The target is an ASCH domain-containing protein from Alphaproteobacteria.

Target sequence: MVAYSFKPRFVEPIRTGTKRQTIRADRKRHARAGEQLQLYTGMRTKHCQLIGRSECLSVWPVTLILREVHSVVLDGFRGIYGDLDGFARADGFKDWAELAGFWSANHPGVEIFDGVLIRWGDLA

Starting minibinder sequence: QEENFFSPGNSKYTDEQLENLVKIIKEAFKVGKEYPYLKLENLKEFIKEFREVIKKQAKDPEIKEKLLKELDELEEEIDKVLKERKQ

This is the structural model for those sequences.
């Protein structure tokens, strides 16, 4: 099982099931399909709270292309998203413009962001 | 791996959305030339699937012909890059 921490803004979207995915930078261990996820807010602080548990449905390499034409691609172009607003809503944002703005603010000057897309099912 | 939720054949597109996705694919090729780890072989396979989506869903015959031609030209460019990389 693998734990992930979320900013407070994402707690309610996770609870209601509108947020079903997260994009994370590469690290030594991410979840695998079939593993239990533990979704927290405030992890490693005294305000740590469990939001819920769910099954990991998939983990795919993801690249955000934030150049002149924006796109989200999976597994080195095996998948290319055509509905960026839908992608953003599943990540807990209002629309793609909000997600892109969030990314620009947190990763200034980064036009190619590589990471993993982690998707989960209903909370248990 | 168990789920292919990003398959283009499972979506419904307007002609304008098909044109926009071709623009996205062209940009993906430019990026894939600069970043080989993104594997243009996979983009070529995506193009094969998307070509079938255009054949089935494009409503305006002129747009359909235009987009398929653009994908033909792009696939030729991808093949050239992949051939050069094998040397």
């Amino acid at each position: 099982m693998v734990a992930y921490s979320f900013k407070p803004r994402f707690v309610e979207p996770i609870r209601t099931g509108t947020k079903r995915q997260t994009i994370r930078a590469d690290r030594k261990r991410h979840a695998r399909a079939g593993e239990q996820l533990q979704l927290y807010t405030g992890m490693r602080t005294k305000h740590c709270q469990l939001i819920g548990r769910s099954e990991c449905l998939s983990v795919w390499p993801v690249t955000l292309i934030l150049r002149e034409v924006h796109s989200v691609v999976l597994d080195g172009f095996r998948g290319i998203y055509g509905d960026l607003d839908g992608f953003a809503r599943a990540d807990g944002f209002k629309d793609w413009a909000e997600l892109a703005g969030f990314w620009s603010a947190n990763h200034p000057g980064v036009e190619i962001f590589d990471g993993v897309l982690i998707r989960w099912g209903d909370l248990a | 791996q168990e789920e292919n939720f990003f398959s283009p054949g499972n979506s419904k597109y307007t002609d304008e959305q098909l044109e926009n996705l071709v623009k996205i694919i062209k940009e993906a090729f430019k990026v894939g030339k600069e970043y080989p780890y993104l594997k243009l072989e996979n983009l070529k396979e995506f193009i094969k699937e998307f070509r079938e989506v255009i054949k089935k869903q494009a409503k305006d015959p002129e747009i359909k012909e235009k987009l398929l031609k653009e994908l033909d030209e792009l696939e030729e460019e991808i093949d050239k890059v992949l051939k050069e990389r094998k040397q």

All structures and changes in binding described here are computed, not measured.

The first step, glutamine 1 to lysine with glutamate 27 to lysine, leaves the binder's predicted hold looser than that of the starting design, which remains the reference (the best design so far). Glu27, in the binder's first helix, forms a salt bridge with target Arg67, whereas Lys27 keeps only the contact with target Val69. Position 1 hardly reaches the target, so a positive charge beside the arginine is the likelier cause.

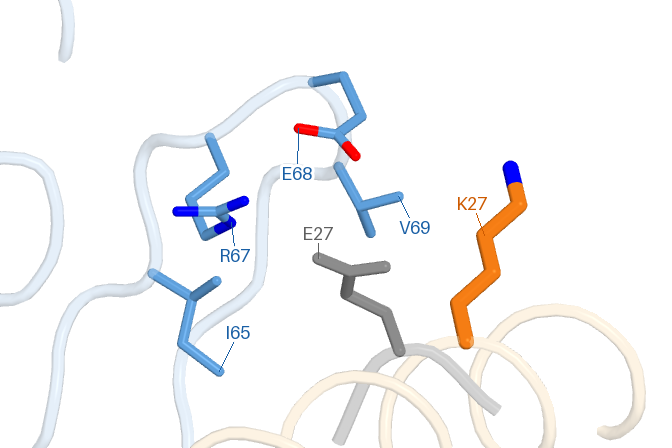
Glutamate 27 to lysine near target Arg67 and Val69, with the old side chain gray, the new one orange and target residues blue. Throughout, dashed lines are the polar contacts of just the one model drawn; the text goes by what most predictions agree on, which may be fewer bonds.

Here phenylalanine 5 to lysine, with glutamate 34 to tryptophan, lowers predicted binding. Phe5, in the binder's N-terminal loop, lies against target Trp60, Leu74 and Arg119, while Glu34 in the first helix pairs with target Arg67. Neither replacement finds a lasting partner, so the lost nonpolar contact and the lost charge pair may both contribute.

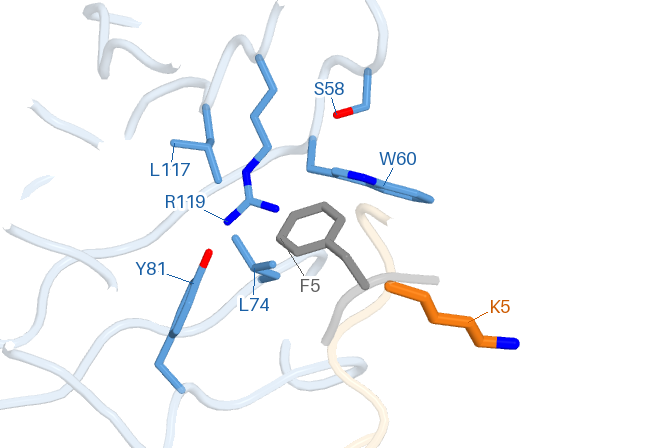
Phenylalanine 5 to lysine, with target Trp60, Leu74 and Arg119.

Introducing glutamate 3 to asparagine and leucine 21 to histidine raises predicted affinity, and this design becomes the reference. Neither position engages the target much before or after, so their own contacts do not explain the gain. Binder Phe5, however, now meets target Val72 and Ile80 and forms a backbone-to-backbone hydrogen bond with Ile80, suggesting a better-seated loop.

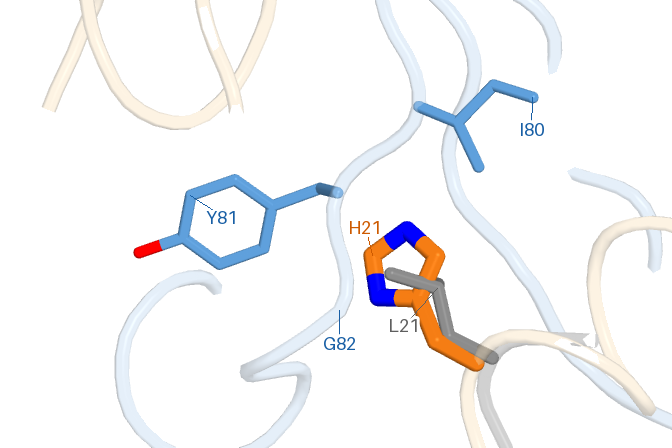
Leucine 21 to histidine, with target Ile80, Tyr81 and Gly82.

For the variant with phenylalanine 5 to lysine and leucine 38 to tyrosine, the predicted verdict is a greatly impaired binder. Lys5 gives up a largely nonpolar target patch, including Val72, Leu74, Tyr81 and Phe87, along with the Ile80 backbone bond. A charged side chain probably suits that surface poorly. In the loop between the binder's helices, Tyr38 gains a hydrogen bond to target Asp114, but its neighbor Tyr37 loses its own.

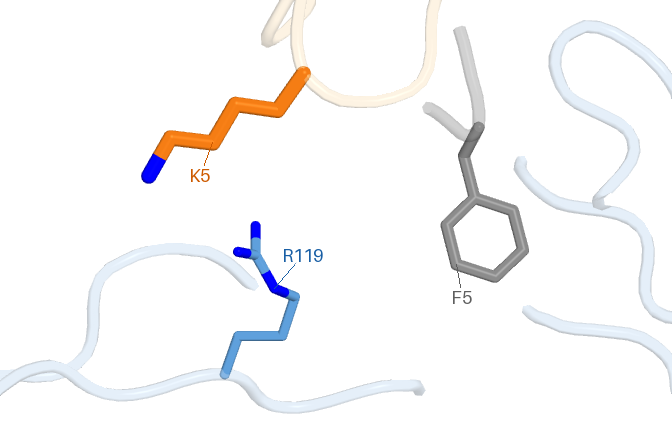
Phenylalanine 5 to lysine with target Arg119, the old binder overlaid on the new pose.

Changing phenylalanine 6 to tyrosine and glutamate 27 to aspartate leaves the modelled hold about as it was, and the reference stands. Binder residue 6 loses steady contact with target Trp60, Leu74, Arg78 and Gly79, and the shorter Asp27 no longer pairs with target Arg67. New hydrogen bonds from binder His21 and Asn42 to the target backbone, at Ile80 and Asp75 respectively, may compensate.

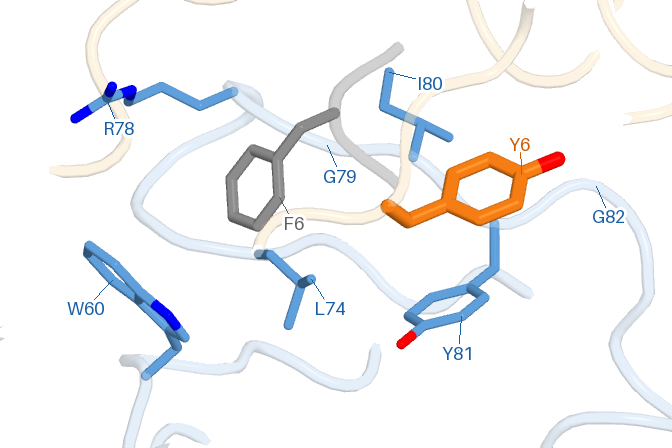
Phenylalanine 6 to tyrosine, with target Trp60, Leu74, Arg78 and Gly79.

In the next step, phenylalanine 6 to proline with lysine 39 to tyrosine lowers computed binding. Pro6 touches target Leu74 and Tyr81 but leaves Trp60, Arg78 and Gly79, and binder Phe5 loses its backbone bond to target Ile80. Proline's restricted backbone may redirect the loop. Binder position 39, between the helices, only grazes target Gly76 and Phe77 with either side chain.

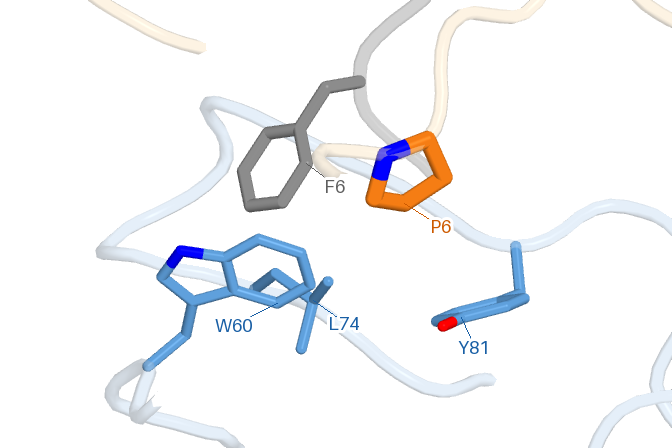
Phenylalanine 6 to proline with target Trp60, Leu74 and Tyr81, the old binder overlaid on the new pose.

Introducing phenylalanine 5 to proline and isoleucine 24 to glutamine raises expected affinity, and both edits pass into the reference. Pro5 retains the contacts with target Leu74, Gly79, Ile80 and Tyr81 and the Ile80 backbone bond, so a small nonpolar ring appears sufficient. In the first helix, where Ile24 scarcely met the target, Gln24 hydrogen-bonds to the backbone of target His70 and rests against Ser71. A stiffer loop, the new polar contact or both could explain the gain, which comes even though binder Glu27 loses its salt bridge.

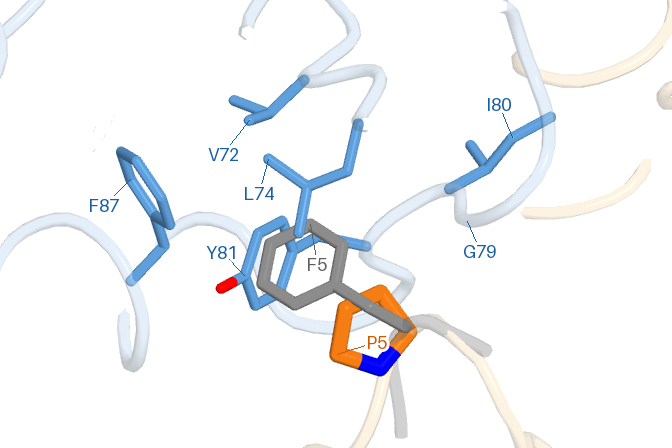
Phenylalanine 5 to proline, with target Leu74, Gly79, Ile80 and Tyr81.

With phenylalanine 6 to proline and lysine 39 to tyrosine made on this new reference, the computed verdict is a much poorer binder. Of the target residues that Phe6 covers (Trp60, Leu74, Asp75, Arg78 and Gly79), Pro6 keeps only Trp60. Binder Pro5 shifts toward target Trp60 and Arg78 and loses the Ile80 bond, again suggesting a displaced loop. Tyr39 stays at the margin.

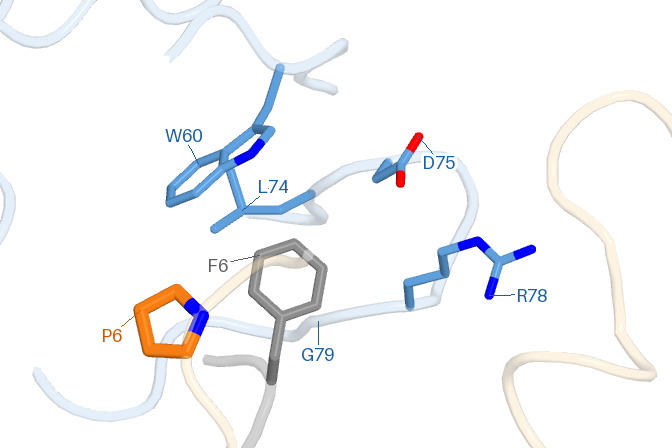
Phenylalanine 6 to proline, with target Trp60, Leu74, Asp75 and Arg78.

Changing lysine 39 to tyrosine and phenylalanine 46 to tyrosine leaves the predicted hold looser. Tyr46, in the binder's second helix, keeps the ring's contacts with target Gly79 and Ile80 and adds a hydrogen bond to the Ile80 backbone. Binder Pro5 loses its own bond to that residue, so the new hydroxyl may compete with the loop. Tyr39 makes little contact but could share the cost.

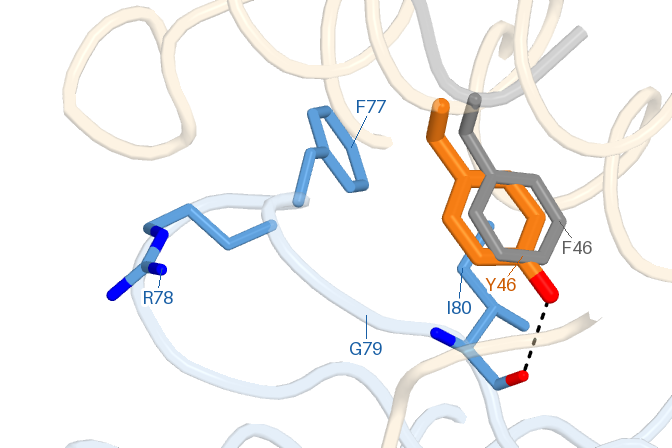
Phenylalanine 46 to tyrosine, with target Gly79 and Ile80.

Here glutamate 2 to leucine with phenylalanine 6 to proline lowers modelled binding. Leu2 only brushes target Ser58 and Trp60. Pro6 meets target Trp60, Leu74 and Tyr81, but binder Pro5 again parts from target Gly79 and Ile80. Since this happens with position 39 unchanged, it strengthens the inference that proline at position 6 unseats its neighbor.

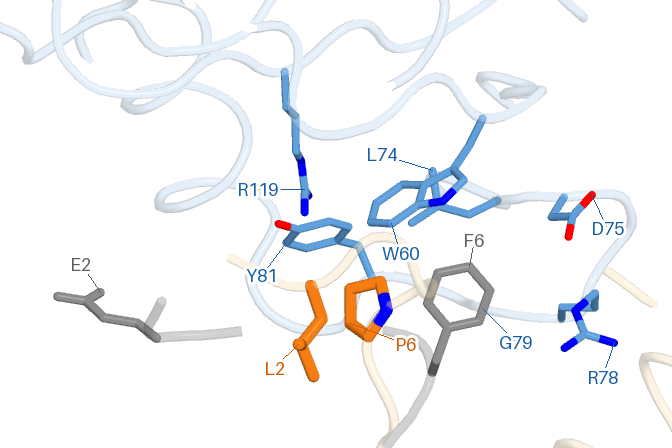
Phenylalanine 6 to proline and glutamate 2 to leucine, with target Trp60, Leu74 and Tyr81.

Introducing glycine 32 to alanine and lysine 39 to tyrosine sharply lowers predicted affinity. The added methyl group in the first helix reaches target Phe77, while Tyr39 remains peripheral and binder Pro5 loses its bond to target Ile80. Binder Ala28, Leu38 and Leu43 already surround Phe77, so extra bulk may push the partners out of register, though the contacts do not explain so large a loss.

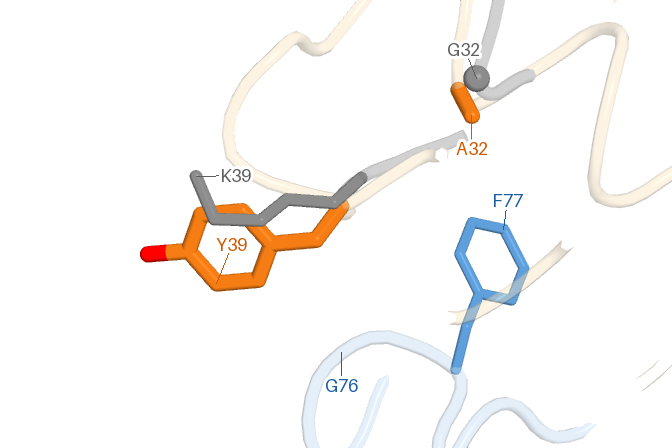
Lysine 39 to tyrosine and glycine 32 to alanine, with target Gly76 and Phe77.

For glycine 32 to alanine combined with phenylalanine 46 to tyrosine, the prediction is an impaired binder. Ala32 again touches target Phe77, and Tyr46 again bonds to the backbone of target Ile80. Binder Pro5 loses its Ile80 bond and its contacts with target Leu74 and Gly79. The added contacts apparently do not repay the disturbance to the loop.

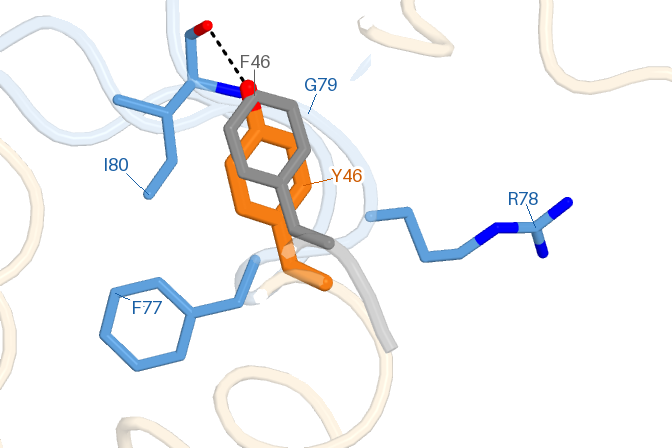
Phenylalanine 46 to tyrosine, with target Phe77, Arg78, Gly79 and Ile80.

Changing glutamine 1 to asparagine and lysine 39 to tyrosine loosens the computed hold. Position 1 has no stable partner in either form, position 39 still only skims target Gly76 and Phe77, and binder Gln24 slips from target Ser71. The contacts offer little explanation, but Tyr39 has accompanied a predicted loss in every pairing, which casts suspicion on it.

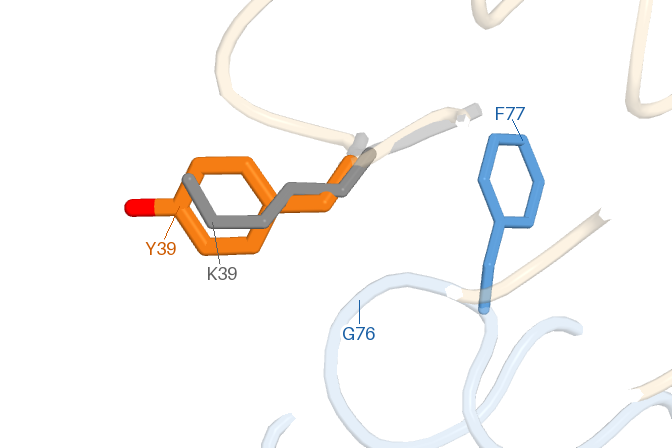
Lysine 39 to tyrosine, with target Gly76 and Phe77.

In this step, glutamate 34 to proline with asparagine 42 to arginine greatly lowers predicted binding. Arg42, in the second helix, trades a hydrogen bond to the backbone of target Gly76 for a hydrogen bond and salt bridge with target Asp75. Pro34 forfeits the salt bridge to target Arg67, which binder Val31 also stops touching. Lacking an amide hydrogen, proline may distort the first helix as well, although the two edits cannot be separated.

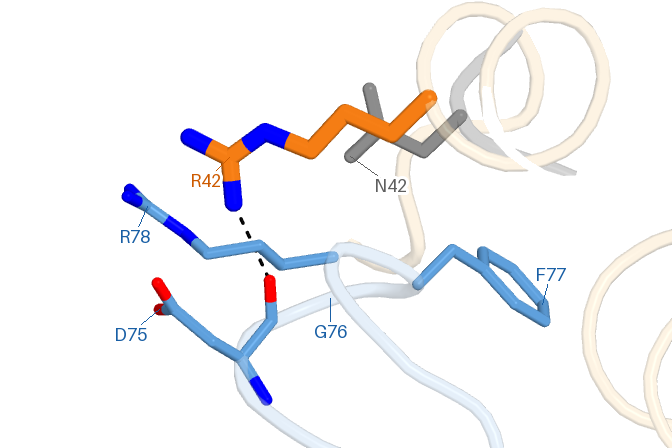
Asparagine 42 to arginine, with target Asp75, Gly76 and Phe77.

Introducing proline 5 to glutamine and lysine 39 to phenylalanine lowers expected affinity by a wide margin. Gln5 abandons the target patch around Leu74 and Ile80, backbone bond included, and makes only glancing contact with target Ser58 and Arg119. Phe39 adds no firm contact. Like lysine, glutamine is flexible and polar, and is probably a poor match for the surface facing position 5.

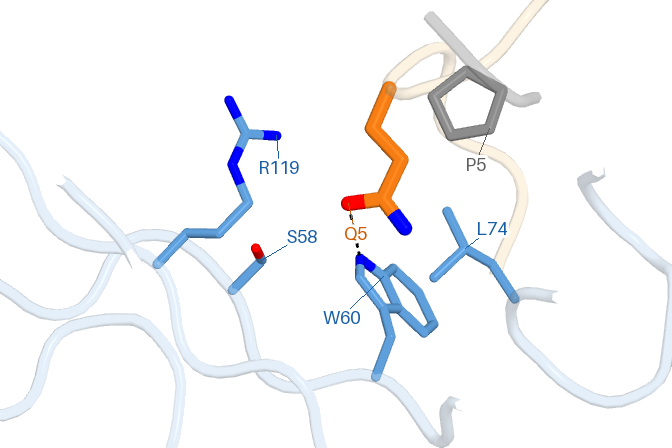
Proline 5 to glutamine with target Ser58, Trp60, Leu74 and Arg119, the old binder overlaid on the new pose.

For valine 31 to tyrosine with leucine 38 to methionine, the modelled verdict is a severely impaired binder. Val31, in the first helix, fits against target Ile65, Arg67 and Ile112. The larger Tyr31 leaves Arg67, reaches target Thr63 and hydrogen-bonds to Asp114, while Met38 loses Thr63. Binder Pro5 also comes away from target Ile80, so repacking here may shift the binder more widely.

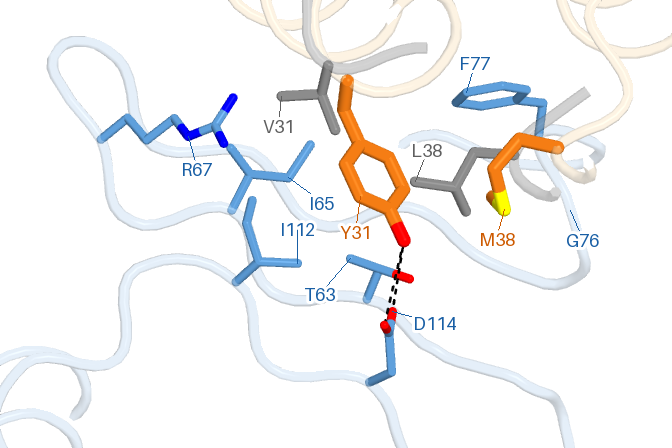
Valine 31 to tyrosine and leucine 38 to methionine, with target Thr63, Ile65, Phe77, Ile112 and Asp114.

Changing alanine 28 to serine and leucine 38 to phenylalanine leaves the predicted hold far looser. Ser28, in the first helix, stays against target Phe77 and adds a hydrogen bond to Ser71, and Phe38 keeps leucine's contacts with target Thr63 and Phe77. The visible loss lies elsewhere, as binder Pro5 releases target Gly79 and Ile80. Crowding around Phe77 is a possible cause.

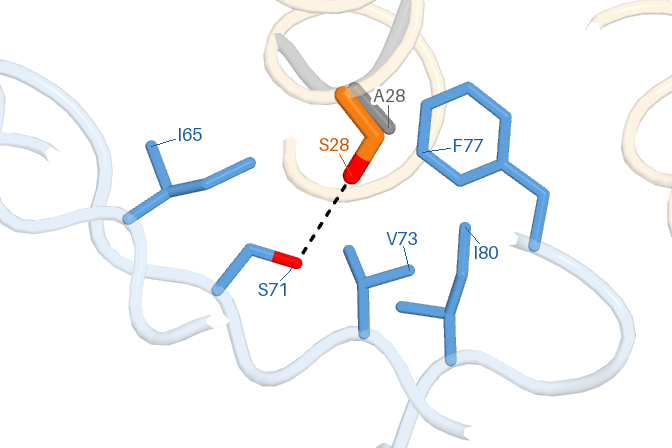
Alanine 28 to serine, with target Ser71 and Phe77.

Here glutamine 24 to methionine with leucine 38 to glutamate lowers computed binding. Met24 spreads over target Ser71, Ile80, Gly82 and Leu84 but lacks the hydrogen bond to the His70 backbone. Glu38 loses contact with target Thr63 and Phe77, plausibly because a carboxylate is costly to bury against an aromatic ring. The bond between binder Pro5 and target Ile80 also disappears.

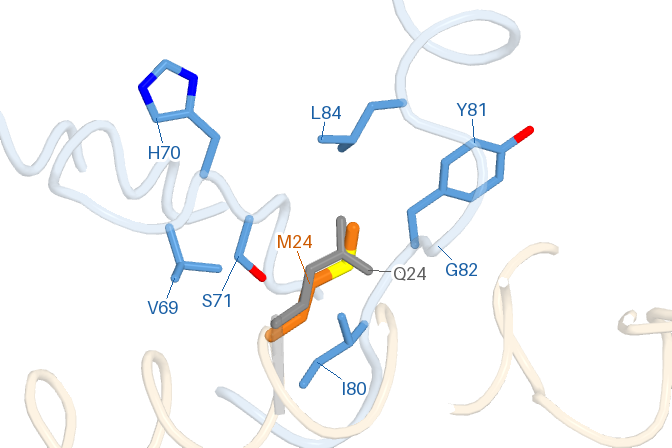
Glutamine 24 to methionine, with target His70, Ser71, Ile80 and Leu84.

Introducing glutamate 27 to proline and glutamate 34 to isoleucine greatly lowers predicted affinity. Pro27 touches target Val69 and Ser71 but may bend the first helix, and Ile34 cannot form the salt bridge with target Arg67. Binder Pro5 once more leaves target Gly79 and Ile80. Helix strain and the removal of negative charge near the arginine are both plausible contributors.

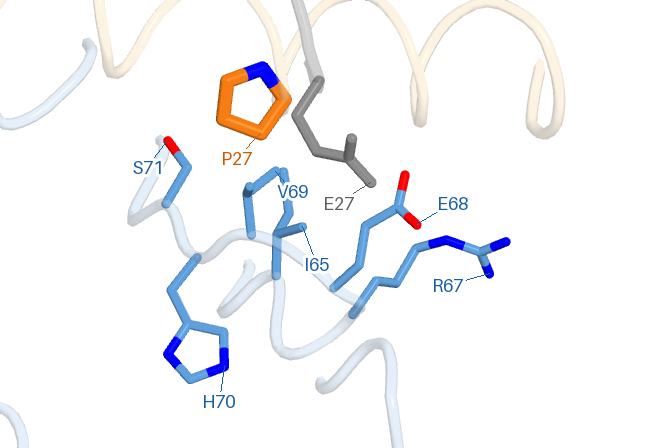
Glutamate 27 to proline, with target Arg67, Val69 and Ser71.

The best design overall is therefore the reference set in the seventh step, which is predicted to bind far better than the start. It carries glutamate 3 to asparagine, phenylalanine 5 to proline, leucine 21 to histidine and isoleucine 24 to glutamine.

Final sequence: QENNPFSPGNSKYTDEQLENHVKQIKEAFKVGKEYPYLKLENLKEFIKEFREVIKKQAKDPEIKEKLLKELDELEEEIDKVLKERKQ

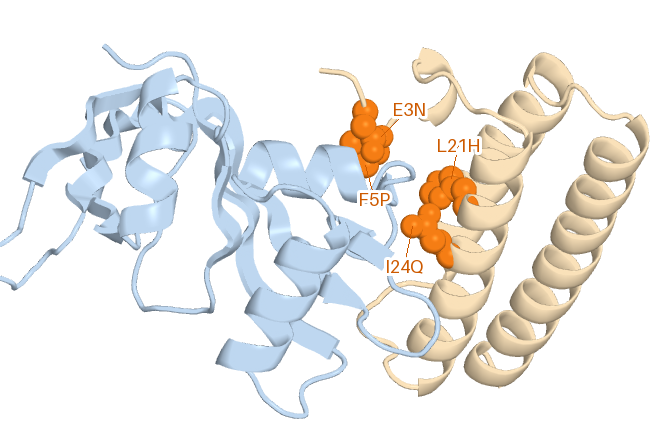
The whole final complex, with the target pale blue, the binder pale orange and the side chains that differ from the start as orange spheres.

The predictions favor a binder whose N-terminal loop lies over target Leu74 and Gly79 to Tyr81, with a backbone hydrogen bond from binder position 5 to target Ile80. That position suits a nonpolar ring, proline or phenylalanine, over lysine or glutamine. Position 6 suits phenylalanine and appears to tolerate tyrosine, whereas every variant with proline there fares worse. In the final model, binder Asn3 meets target Tyr81, and binder His21 and Phe46 both meet target Ile80.

Around target Phe77, the favored binder keeps small residues at Ala28 and Gly32 and aliphatic ones at Leu38 and Leu43, with compact Val31 nearby against target Ile65 and Ile112. Polar side chains complete the interface: binder Gln24 and Asn42 bond to the target backbone at His70 and Gly76, binder Glu34 pairs with target Arg67, and binder Tyr37 bonds to target Asp114. The salt bridge from binder Glu27 seems dispensable.

Because the edits come in pairs, each single preference is an inference. With that caution, the predictions argue against lysine at binder position 27, proline at 27 or 34, an aromatic ring at 39, tyrosine at 46, and extra bulk or charge against target Phe77. Above all, they favor keeping the loop seated, since variants that gain a contact while losing the backbone bond to target Ile80 at best break even.